The target is a carrier domain-containing protein from Actinomycetota.

Target sequence: MANVDSSVDESVKEAVTEALALDDDEVTMESTLMNDLGAESIDLLDILFRIEKSTGVKIEASDLGDYIQGGIPDDEFSDDSEVITAKGAEHLAKIMPQLDPSDVEGSVKADEVIGLFTVQNLVDLVKSRANRAA

Starting minibinder sequence: MKHKISTFSLIIFILQAAQEVLRSIEDPKLREEFYKFLRENTREFFELMRKRPDEDERRKLVEIAIELLKEFLEAIKKKNQ

Backbone model:
């Protein structure tokens, strides 16, 4: 049976599809917004705007940043070269379960994490904000 | 107290500021113009930030980005009047 979670899934997929001018069959839950679908950082604003219009869930760009960083201070989330630490990778694996923390720690820079963000990760963020508002 | 702000945090800060401008735009045509403005101007900003400029240069880049957003917002306010 369909549920409220399925409704959010479809709304987010549609927002991504429309913002990036893609066909419906090009977007899957596992698609990365940037690496697979070609989104630029600014396209995220268009996507978030469309999600707000379709779901009523308002997501600030700062909410996305906080979600990714998990409240971990900058110097604990990444090192002096801005490469993700063990602590950062552990958090990222929780919110982005498709990631293996060993592939992230020491390899991915903090500003590159959004390039690994999938449609499913965005759906999870939206649901997280919807539940908090409720 | 830390004086260094990560590249990630600066990018989010600029995106947040741009989002606030986006939300102040009621006219769909102006919103599309703002999106085009952002796309044309943010590529250079992010490219320069990825080169890991020193703290003074990063601060100047952020100030320039904020000034551009303010100028756009002022232009929008005049058209809405």
């Amino acid at each position: 049976m369909a549920n409220v979670d399925s409704s959010v899934d479809e709304s987010v997929k549609e927002a991504v599809t429309e913002a990036l001018a893609l066909d419906d069959d090009e977007v899957t839950m596992e698609s990365t917004l940037m690496n697979d679908l070609g989104a630029e950082s600014i396209d995220l604003l268009d996507i978030l705007f469309r999600i707000e219009k379709s779901t009523g869930v308002k997501i600030e760009a700062s909410d996305l940043g906080d979600y990714i960083q998990g409240g971990i201070p900058d110097d604990e989330f990444s090192d002096d070269s801005e490469v993700i630490t063990a602590k950062g990778a552990e958090h990222l694996a929780k919110i982005m379960p498709q990631l293996d923390p060993s592939d992230v720690e020491g390899s991915v820079k903090a500003d590159e994490v959004i390039g690994l963000f999938t449609v499913q990760n965005l759906v999870d963020l939206v649901k997280s904000r919807a539940n908090r508002a409720a | 107290m830390k004086h260094k702000i990560s590249t990630f945090s600066l990018i989010i800060f600029i995106l947040q500021a741009a989002q606030e401008v986006l939300r102040s735009i009621e006219d769909p045509k102006l919103r599309e113009e703002f999106y085009k403005f952002l796309r044309e101007n943010t590529r250079e900003f992010f490219e320069l930030m990825r080169k890991r400029p020193d703290e003074d240069e990063r601060r100047k880049l952020v100030e320039i980005a904020i000034e551009l957003l303010k100028e756009f917002l002022e232009a929008i306010k005049k058209k809405n009047q």

All structures, and all judgments of whether a replacement helps binding, are computed rather than measured.

The first design makes Gln16→Glu, Ala18→Leu and Arg52→Glu in the binder. Gln16 hydrogen-bonds to target Glu60, Ala61 and Ser62, Ala18 grazes target Leu45, and Arg52 lies near target Lys109. With these replacements, the modelled complex seems about as tightly bound, so the starting binder remains the parent sequence. Glu16 keeps its bonds to target Ser62 but brings negative charge near target Glu60. Removing the repulsion at Arg52 may offset that.

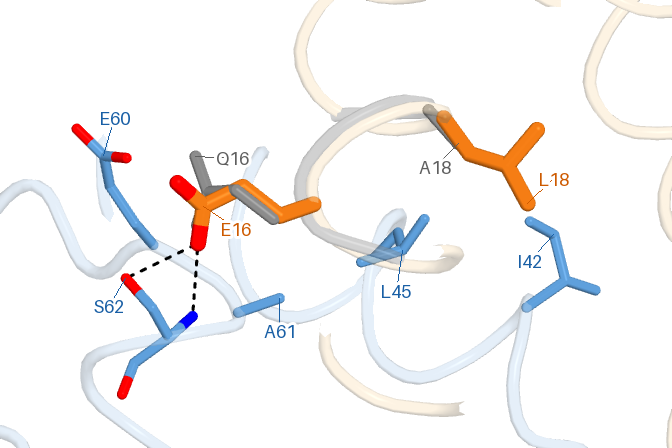
Gln16→Glu and Ala18→Leu, with old side chains gray, new ones orange, and target residues, including Leu45, Glu60 and Ser62, blue. Here and below, any dashes link polar atoms that lie close in one sampled model; the text counts only contacts that most of the models share.

Design 2 makes Ser6→Thr and Ile11→Lys. Ser6, just before helix 1, hydrogen-bonds to target Asp74, and Ile11 brushes target Asp111. Introducing the pair leaves predicted affinity about the same, and neither is kept. Lys11 bonds to the backbone of target Asp111, but binder positions 6 and 9 lose their bonds to Asp74, plausibly an even trade.

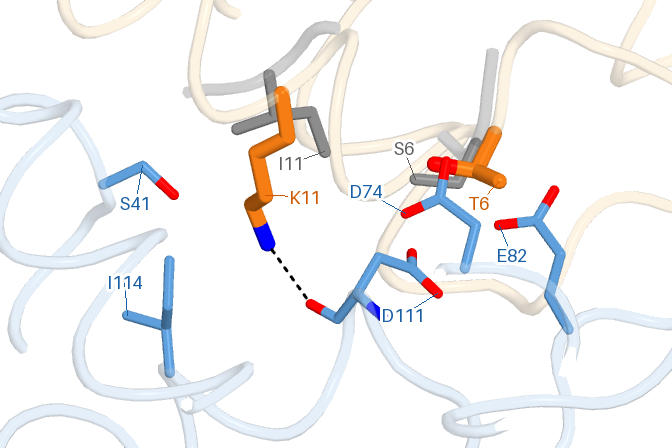
Ser6→Thr and Ile11→Lys with target Asp74, Glu82, Asp111 and Ile114.

Design 3 makes Phe13→Val, Tyr35→Lys and Thr42→Ile. Phe13 has no stable target contact, while in helix 2 Tyr35 rests on target Asp46 and Thr42 grazes target Ile42. With these installed, the binder is predicted to be superior and becomes the parent sequence. Lys35 forms a salt bridge with target Asp46 and lies against target Ile42. The other two new residues make no lasting contact, so the charge pair is the likeliest cause, though it is not tested alone.

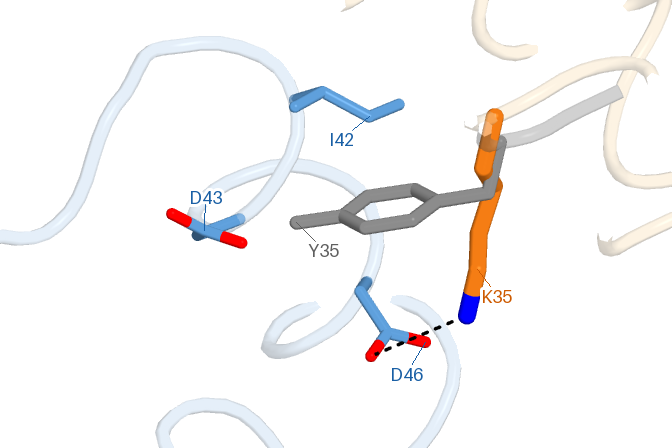
Tyr35→Lys with target Ile42, Asp43 and Asp46.

Design 4 makes Lys4→Asn, Ile12→Ser and Arg31→Trp. Lys4 meets target Asp75 and Asp80, Ile12 covers target Ser62 and Gly65, and Arg31 skims target Phe49. Together the replacements weaken the predicted interaction. Trp31 settles against target Asp46 and Phe49, but Asn4 loses the salt bridge to Asp80 and the small Ser12 hardly reaches Gly65. Those losses probably outweigh the gain.

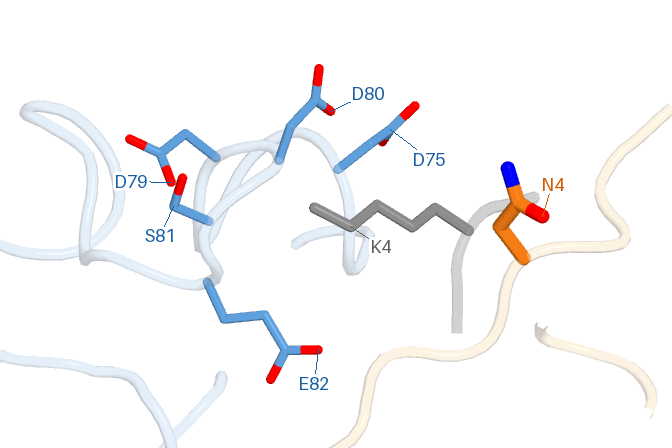
Lys4→Asn with target Asp75, Asp80 and Glu82.

Design 5 makes Phe8→Trp, Leu15→Ala and Lys35→Ile. In helix 1, Phe8 nestles among target Gly65, Ile68, Ala110 and Asp111, and Leu15 meets target Leu45. Lys35 pairs with target Asp46. Predicted association is disfavored relative to the parent sequence. Trp8 keeps the ring's contacts and bonds to target Gln69, so thinner packing at Ala15, the missing charge at Ile35 and Ser6's release of target Asp74 are likelier explanations.

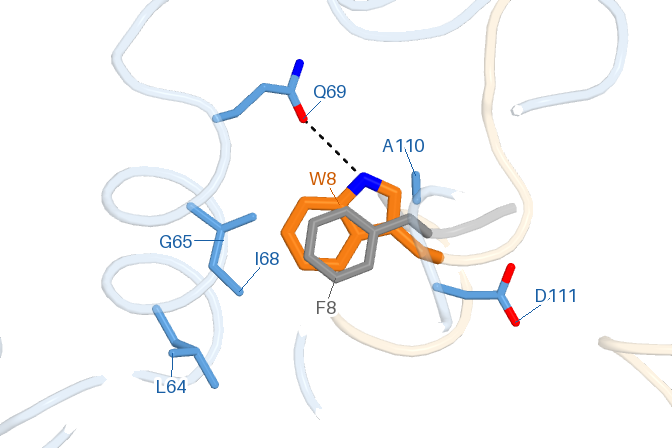
Phe8→Trp with target Gly65, Ile68, Gln69 and Asp111.

Design 6 makes Thr7→Glu and Leu15→Phe. Thr7 hydrogen-bonds to target Glu82, and Leu15 touches target Leu45. The computed effect on binding is strongly detrimental. Phe15 reaches further, to target Ser41 and Ile42, but binder Lys35 and Arg39 come away from that isoleucine. Glu7 keeps its backbone bond while placing an acid beside target Glu82, a likely source of repulsion.

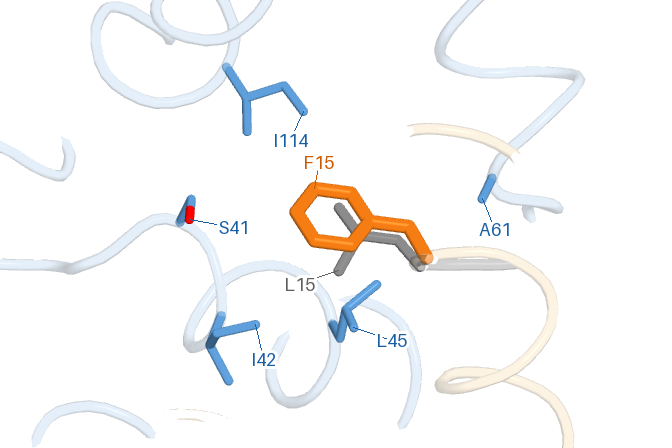
Leu15→Phe with target Ser41, Ile42 and Leu45.

Design 7 makes Arg31→Tyr and Lys36→Glu in helix 2. Arg31 only skims target Phe49, and Lys36 has no regular target partner. With both replacements, the modelled complex seems more tightly bound, and this becomes the parent sequence. Tyr31 hydrogen-bonds to target Asp46, whose carboxylate suits a hydroxyl donor. That probably explains the gain, since Glu36 stays clear of the target.

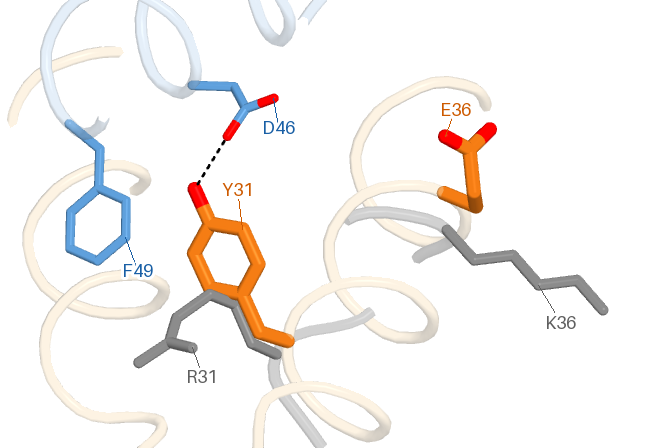
Arg31→Tyr and Lys36→Glu with target Asp46 and Phe49.

Design 8 makes Phe8→Val, Glu32→Arg and Arg58→Ile. Phe8 fills its site by target Ile68, Glu32 grazes target Arg50, and Arg58 in helix 3 pairs with target Glu82. Introducing these sharply lowers predicted affinity. Val8 no longer reaches target Gly65 or Ile68, and neither Arg32 nor Ile58 holds a contact. An underfilled site and lost charge pairing probably add up.

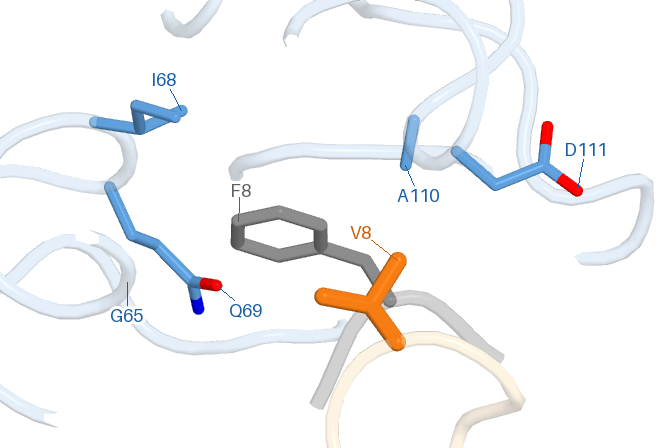
Phe8→Val with target Gly65, Ile68, Ala110 and Asp111.

Design 9 makes Thr7→Val, Leu15→Trp and Arg39→Asn. Thr7 bonds to target Glu82, Leu15 lies on target Ser41 and Leu45, and Arg39 forms salt bridges with target Glu40 and Asp43. With these installed, the binder is expected to be roughly equivalent, and the parent sequence stands. Trp15 bonds to target Ser41 and extends to target Leu64 and Ile114, while Asn39 hydrogen-bonds to target Asp43. These gains may compensate for salt bridges lost at binder positions 39 and 58.

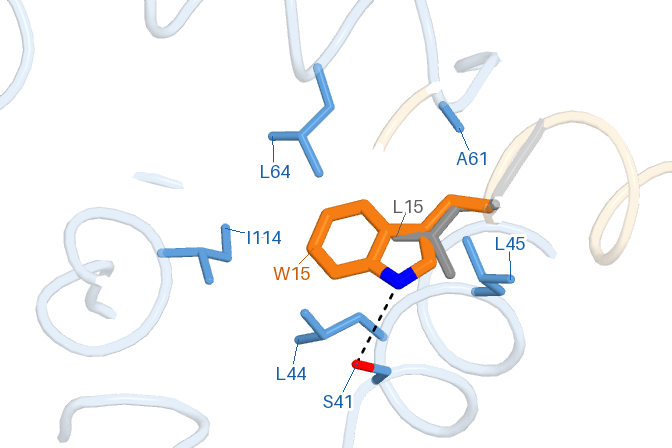
Leu15→Trp with target Ser41, Leu45, Leu64 and Ile114.

Design 10 makes Lys4→Met and Phe46→Lys. Lys4 here only brushes target Asp74, Asp75 and Asp80, and Phe46 grazes target Ser41. The pair weakens the predicted interaction. Lys46 forms a salt bridge with target Asp111, but binder Arg50 loses its own. That exchange may gain nothing, while Met4 removes a positive charge near an acidic patch.

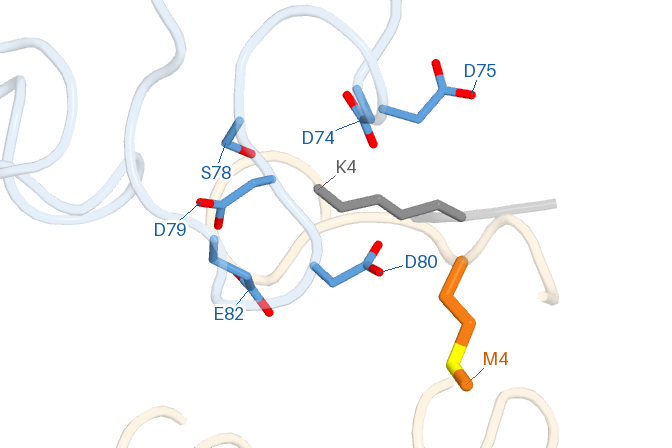
Lys4→Met with target Asp74, Asp75 and Asp80.

Design 11 makes Ser9→Asn, Leu15→Tyr and Lys35→Tyr. Ser9 bonds to target Asp74, Leu15 contacts target Ser41 and Leu45, and Lys35 pairs with target Asp46. Predicted association is strongly disfavored relative to the parent sequence. Asn9 keeps its bond, and Tyr15 and Tyr35 bond to target Ser41 and Asp43, respectively. The lost Asp46 salt bridge may matter, whereas bulk alone at position 15 is a poor explanation, given the tolerated tryptophan.

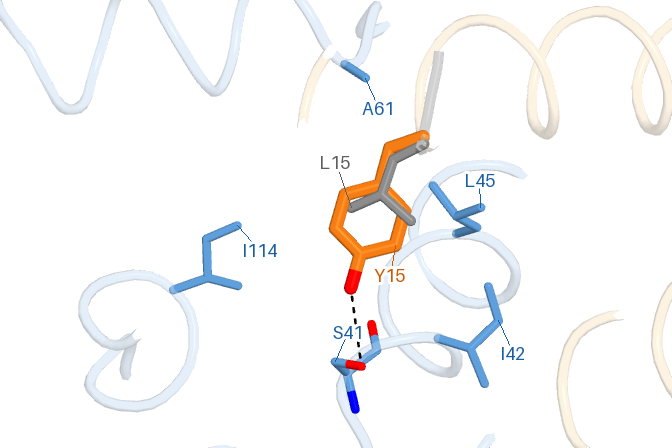
Leu15→Tyr with target Ser41, Ile42 and Leu45.

Design 12 makes Ile12→Phe and Arg50→Asn. Ile12 sits over target Ser62 and Gly65, and binder Arg50 pairs with target Asp111. The computed effect on binding is detrimental. Phe12 shifts to target Leu64 and Gly65, Asn50 scarcely reaches Asp111, and binder Phe8 also leaves that aspartate. Either altered packing or the lost salt bridge could be responsible.

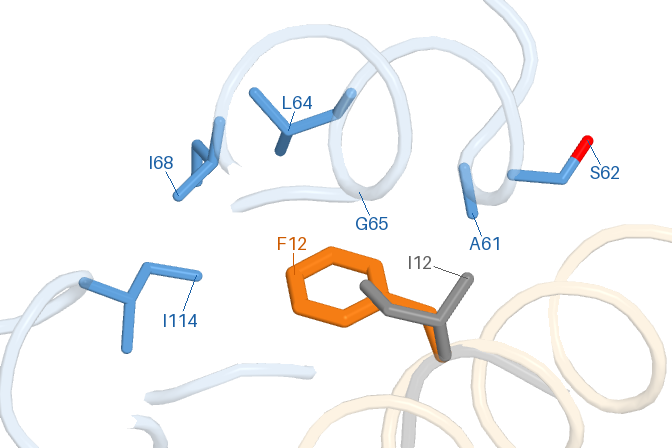
Ile12→Phe with target Ser62, Leu64 and Gly65.

Design 13 makes Ser6→Tyr, Arg39→Gln and Arg50→Glu. Ser6 bonds to target Asp74, Arg39 pairs with target Glu40 and Asp43, and Arg50 with target Asp111. With these replacements, the modelled complex seems more loosely bound. Tyr6 merely leans on Asp74, Gln39 retains only target Ile42, and Glu50 has no stable partner. The likely cost is the loss of polar bonds to the target's acids.

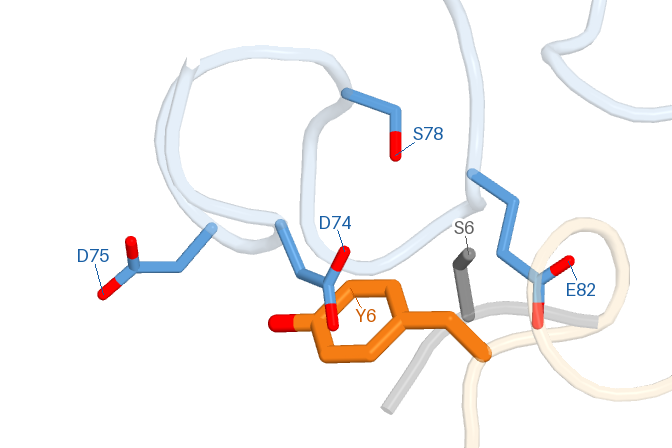
Ser6→Tyr with target Asp74, Ser78 and Glu82.

Design 14 makes Leu15→Val and Arg43→Met. Leu15 rests on target Ser41 and Leu45, and Arg43 pairs with target Glu40. Introducing both lowers predicted affinity. Val15 trades target Ser41 for Ala61, and Met43 lies against target Ile42. This nonpolar contact apparently fails to make up for a shorter side chain and a missing salt bridge.

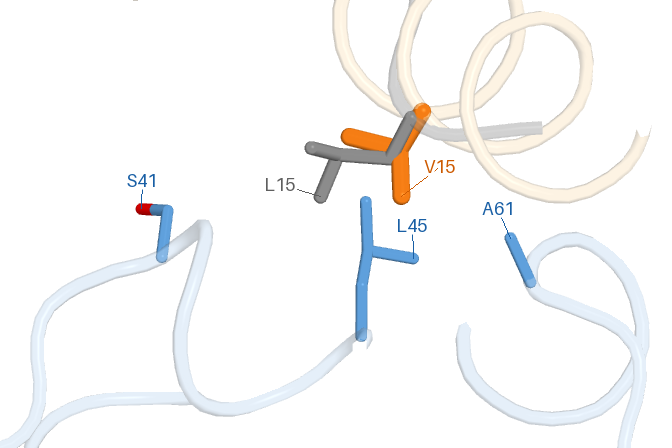
Leu15→Val with target Ser41, Leu45 and Ala61.

Design 15 makes Ser6→Thr, Thr7→Arg and Ile11→Lys. Ser6 bonds to target Asp74, Thr7 bonds to target Glu82, and Ile11 brushes target Asp111. With these installed, the binder is predicted to be superior and becomes the parent sequence. Thr6 keeps the Asp74 bonds, Arg7 forms a salt bridge with Glu82, and Lys11 takes over Asp111 from binder Arg50. Thr6 and Lys11 together are neutral in design 2, which points to Arg7, although that comparison involves an earlier parent sequence.

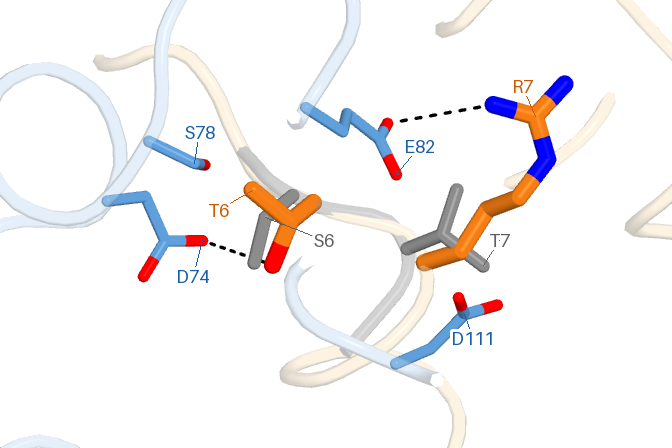
Ser6→Thr and Thr7→Arg with target Asp74, Glu82 and Asp111.

Design 16 makes Ile12→Asn, Arg23→Asp and Lys35→Ala. Ile12 covers target Ser62 and Gly65, Arg23 pairs with target Glu52 and Glu60, and Lys35 with target Asp46. The combination greatly weakens the predicted interaction. The binder cannot be placed reliably, so its new contacts are unknown. Reversing a charge beside the glutamates, while removing packing and another salt bridge, is a plausible cause.

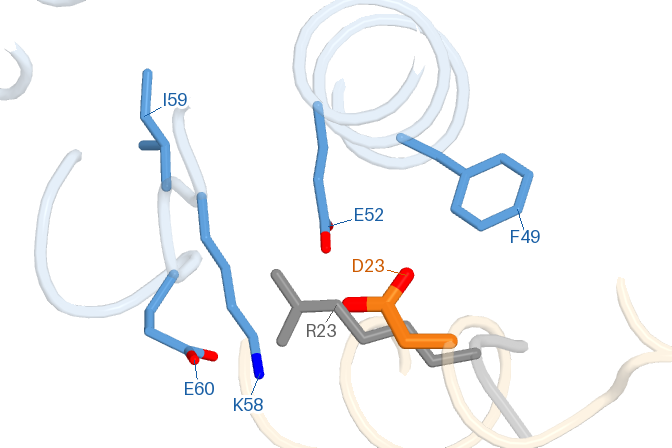
Arg23→Asp laid onto the parent sequence's pose, with target Glu52, Lys58 and Glu60.

Design 17 makes Phe8→Leu, Leu38→Glu and Arg43→Glu. Phe8 occupies its site by target Ile68, Leu38 touches target Ile42, and Arg43 pairs with target Glu40. Predicted association is disfavored relative to the parent sequence. Leu8 loses target Gly65 and Ile68, and Glu38 sets a charge against nonpolar target Ile42. Glu43 gains hydrogen bonds around target Ser41 but faces the like-charged Glu40. Each may contribute.

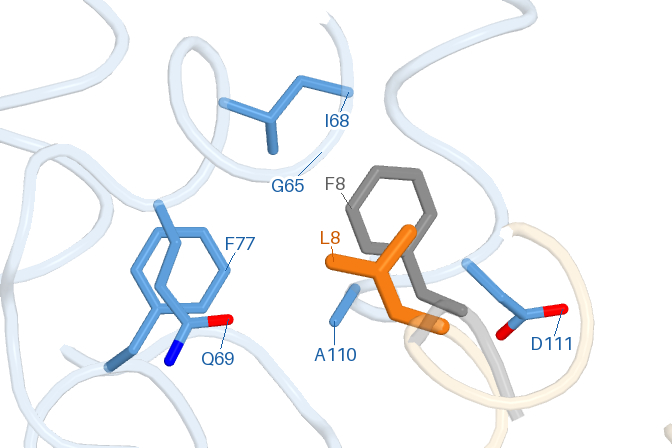
Phe8→Leu with target Gly65, Ile68, Ala110 and Asp111.

Design 18 makes Glu47→Ala in helix 2 and Glu74→Ala in helix 3. Neither glutamate has a lasting target contact. The computed effect on binding is about neutral, and the parent sequence stays. The alanines make no stable contact either, suggesting that both positions lie outside the interface.

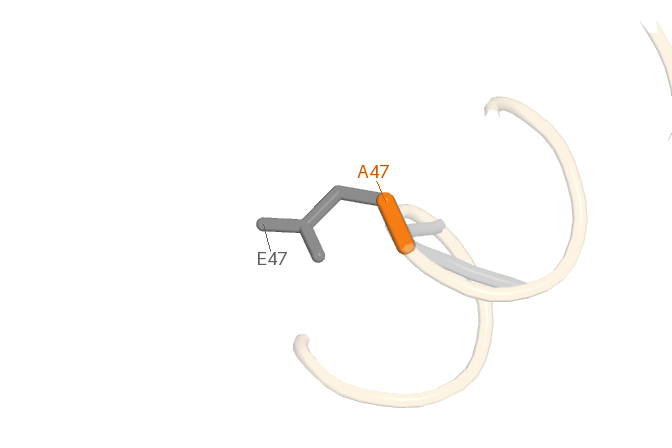
Glu47→Ala, with no target residue near enough to draw.

Design 19 makes Leu15→Glu, Arg39→Leu and Arg58→His. Leu15 lies on target Ser41 and Leu45, Arg39 pairs with target Glu40 and Asp43, and Arg58 with target Glu82. With these replacements, the modelled complex seems far more loosely bound. Glu15 bonds to Ser41 but presses a charge against Leu45, Leu39 and His58 form no salt bridges, and Thr6 releases target Asp74. These costs probably accumulate.

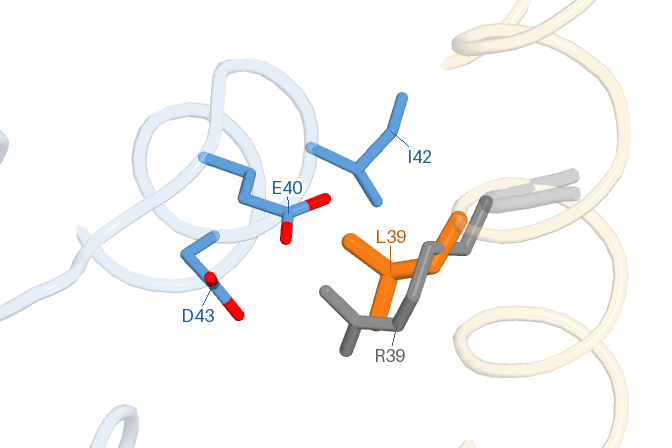
Arg39→Leu with target Glu40, Ile42 and Asp43.

Design 15 is the best overall and is predicted, with a confidently modelled interface, to bind far better than the starting binder. It carries Ser6→Thr, Thr7→Arg, Ile11→Lys, Phe13→Val, Arg31→Tyr, Tyr35→Lys, Lys36→Glu and Thr42→Ile.

Final sequence: MKHKITRFSLKIVILQAAQEVLRSIEDPKLYEEFKEFLRENIREFFELMRKRPDEDERRKLVEIAIELLKEFLEAIKKKNQ

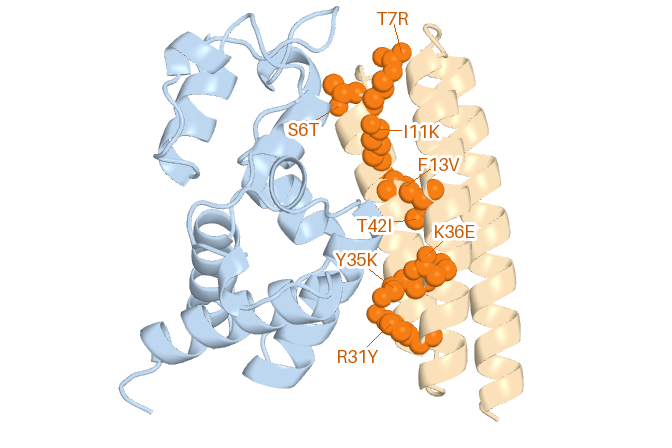
The final complex, with the target pale blue, the binder pale orange, and side chains that differ from the start as orange spheres.

The predictions favor a binder that meets this acidic target with positive side chains: Arg7 for target Glu82, Lys11 for Asp111, Arg23 for Glu52 and Glu60, Lys35 for Asp46, and Arg39 and Arg43 around Glu40 and Asp43. They also favor hydrogen-bond donors, with serine or threonine at position 6 for target Asp74 and Tyr31 for target Asp46. Binder Gln16 and Gln19 hold the target backbone from Ile59 to Ser62.

Along helix 1, the favored packing comes from an aromatic ring at position 8, isoleucine at 12 and leucine at 15, where tryptophan is tolerated in one combination. In helix 2, Leu38 covers target Ile42. The predictions disfavor smaller side chains at binder positions 8, 12 and 15, acids at 7, 15, 23, 38 and 43, and giving up salt bridges without compensation. Because every design combines replacements, these preferences at single positions remain inferences.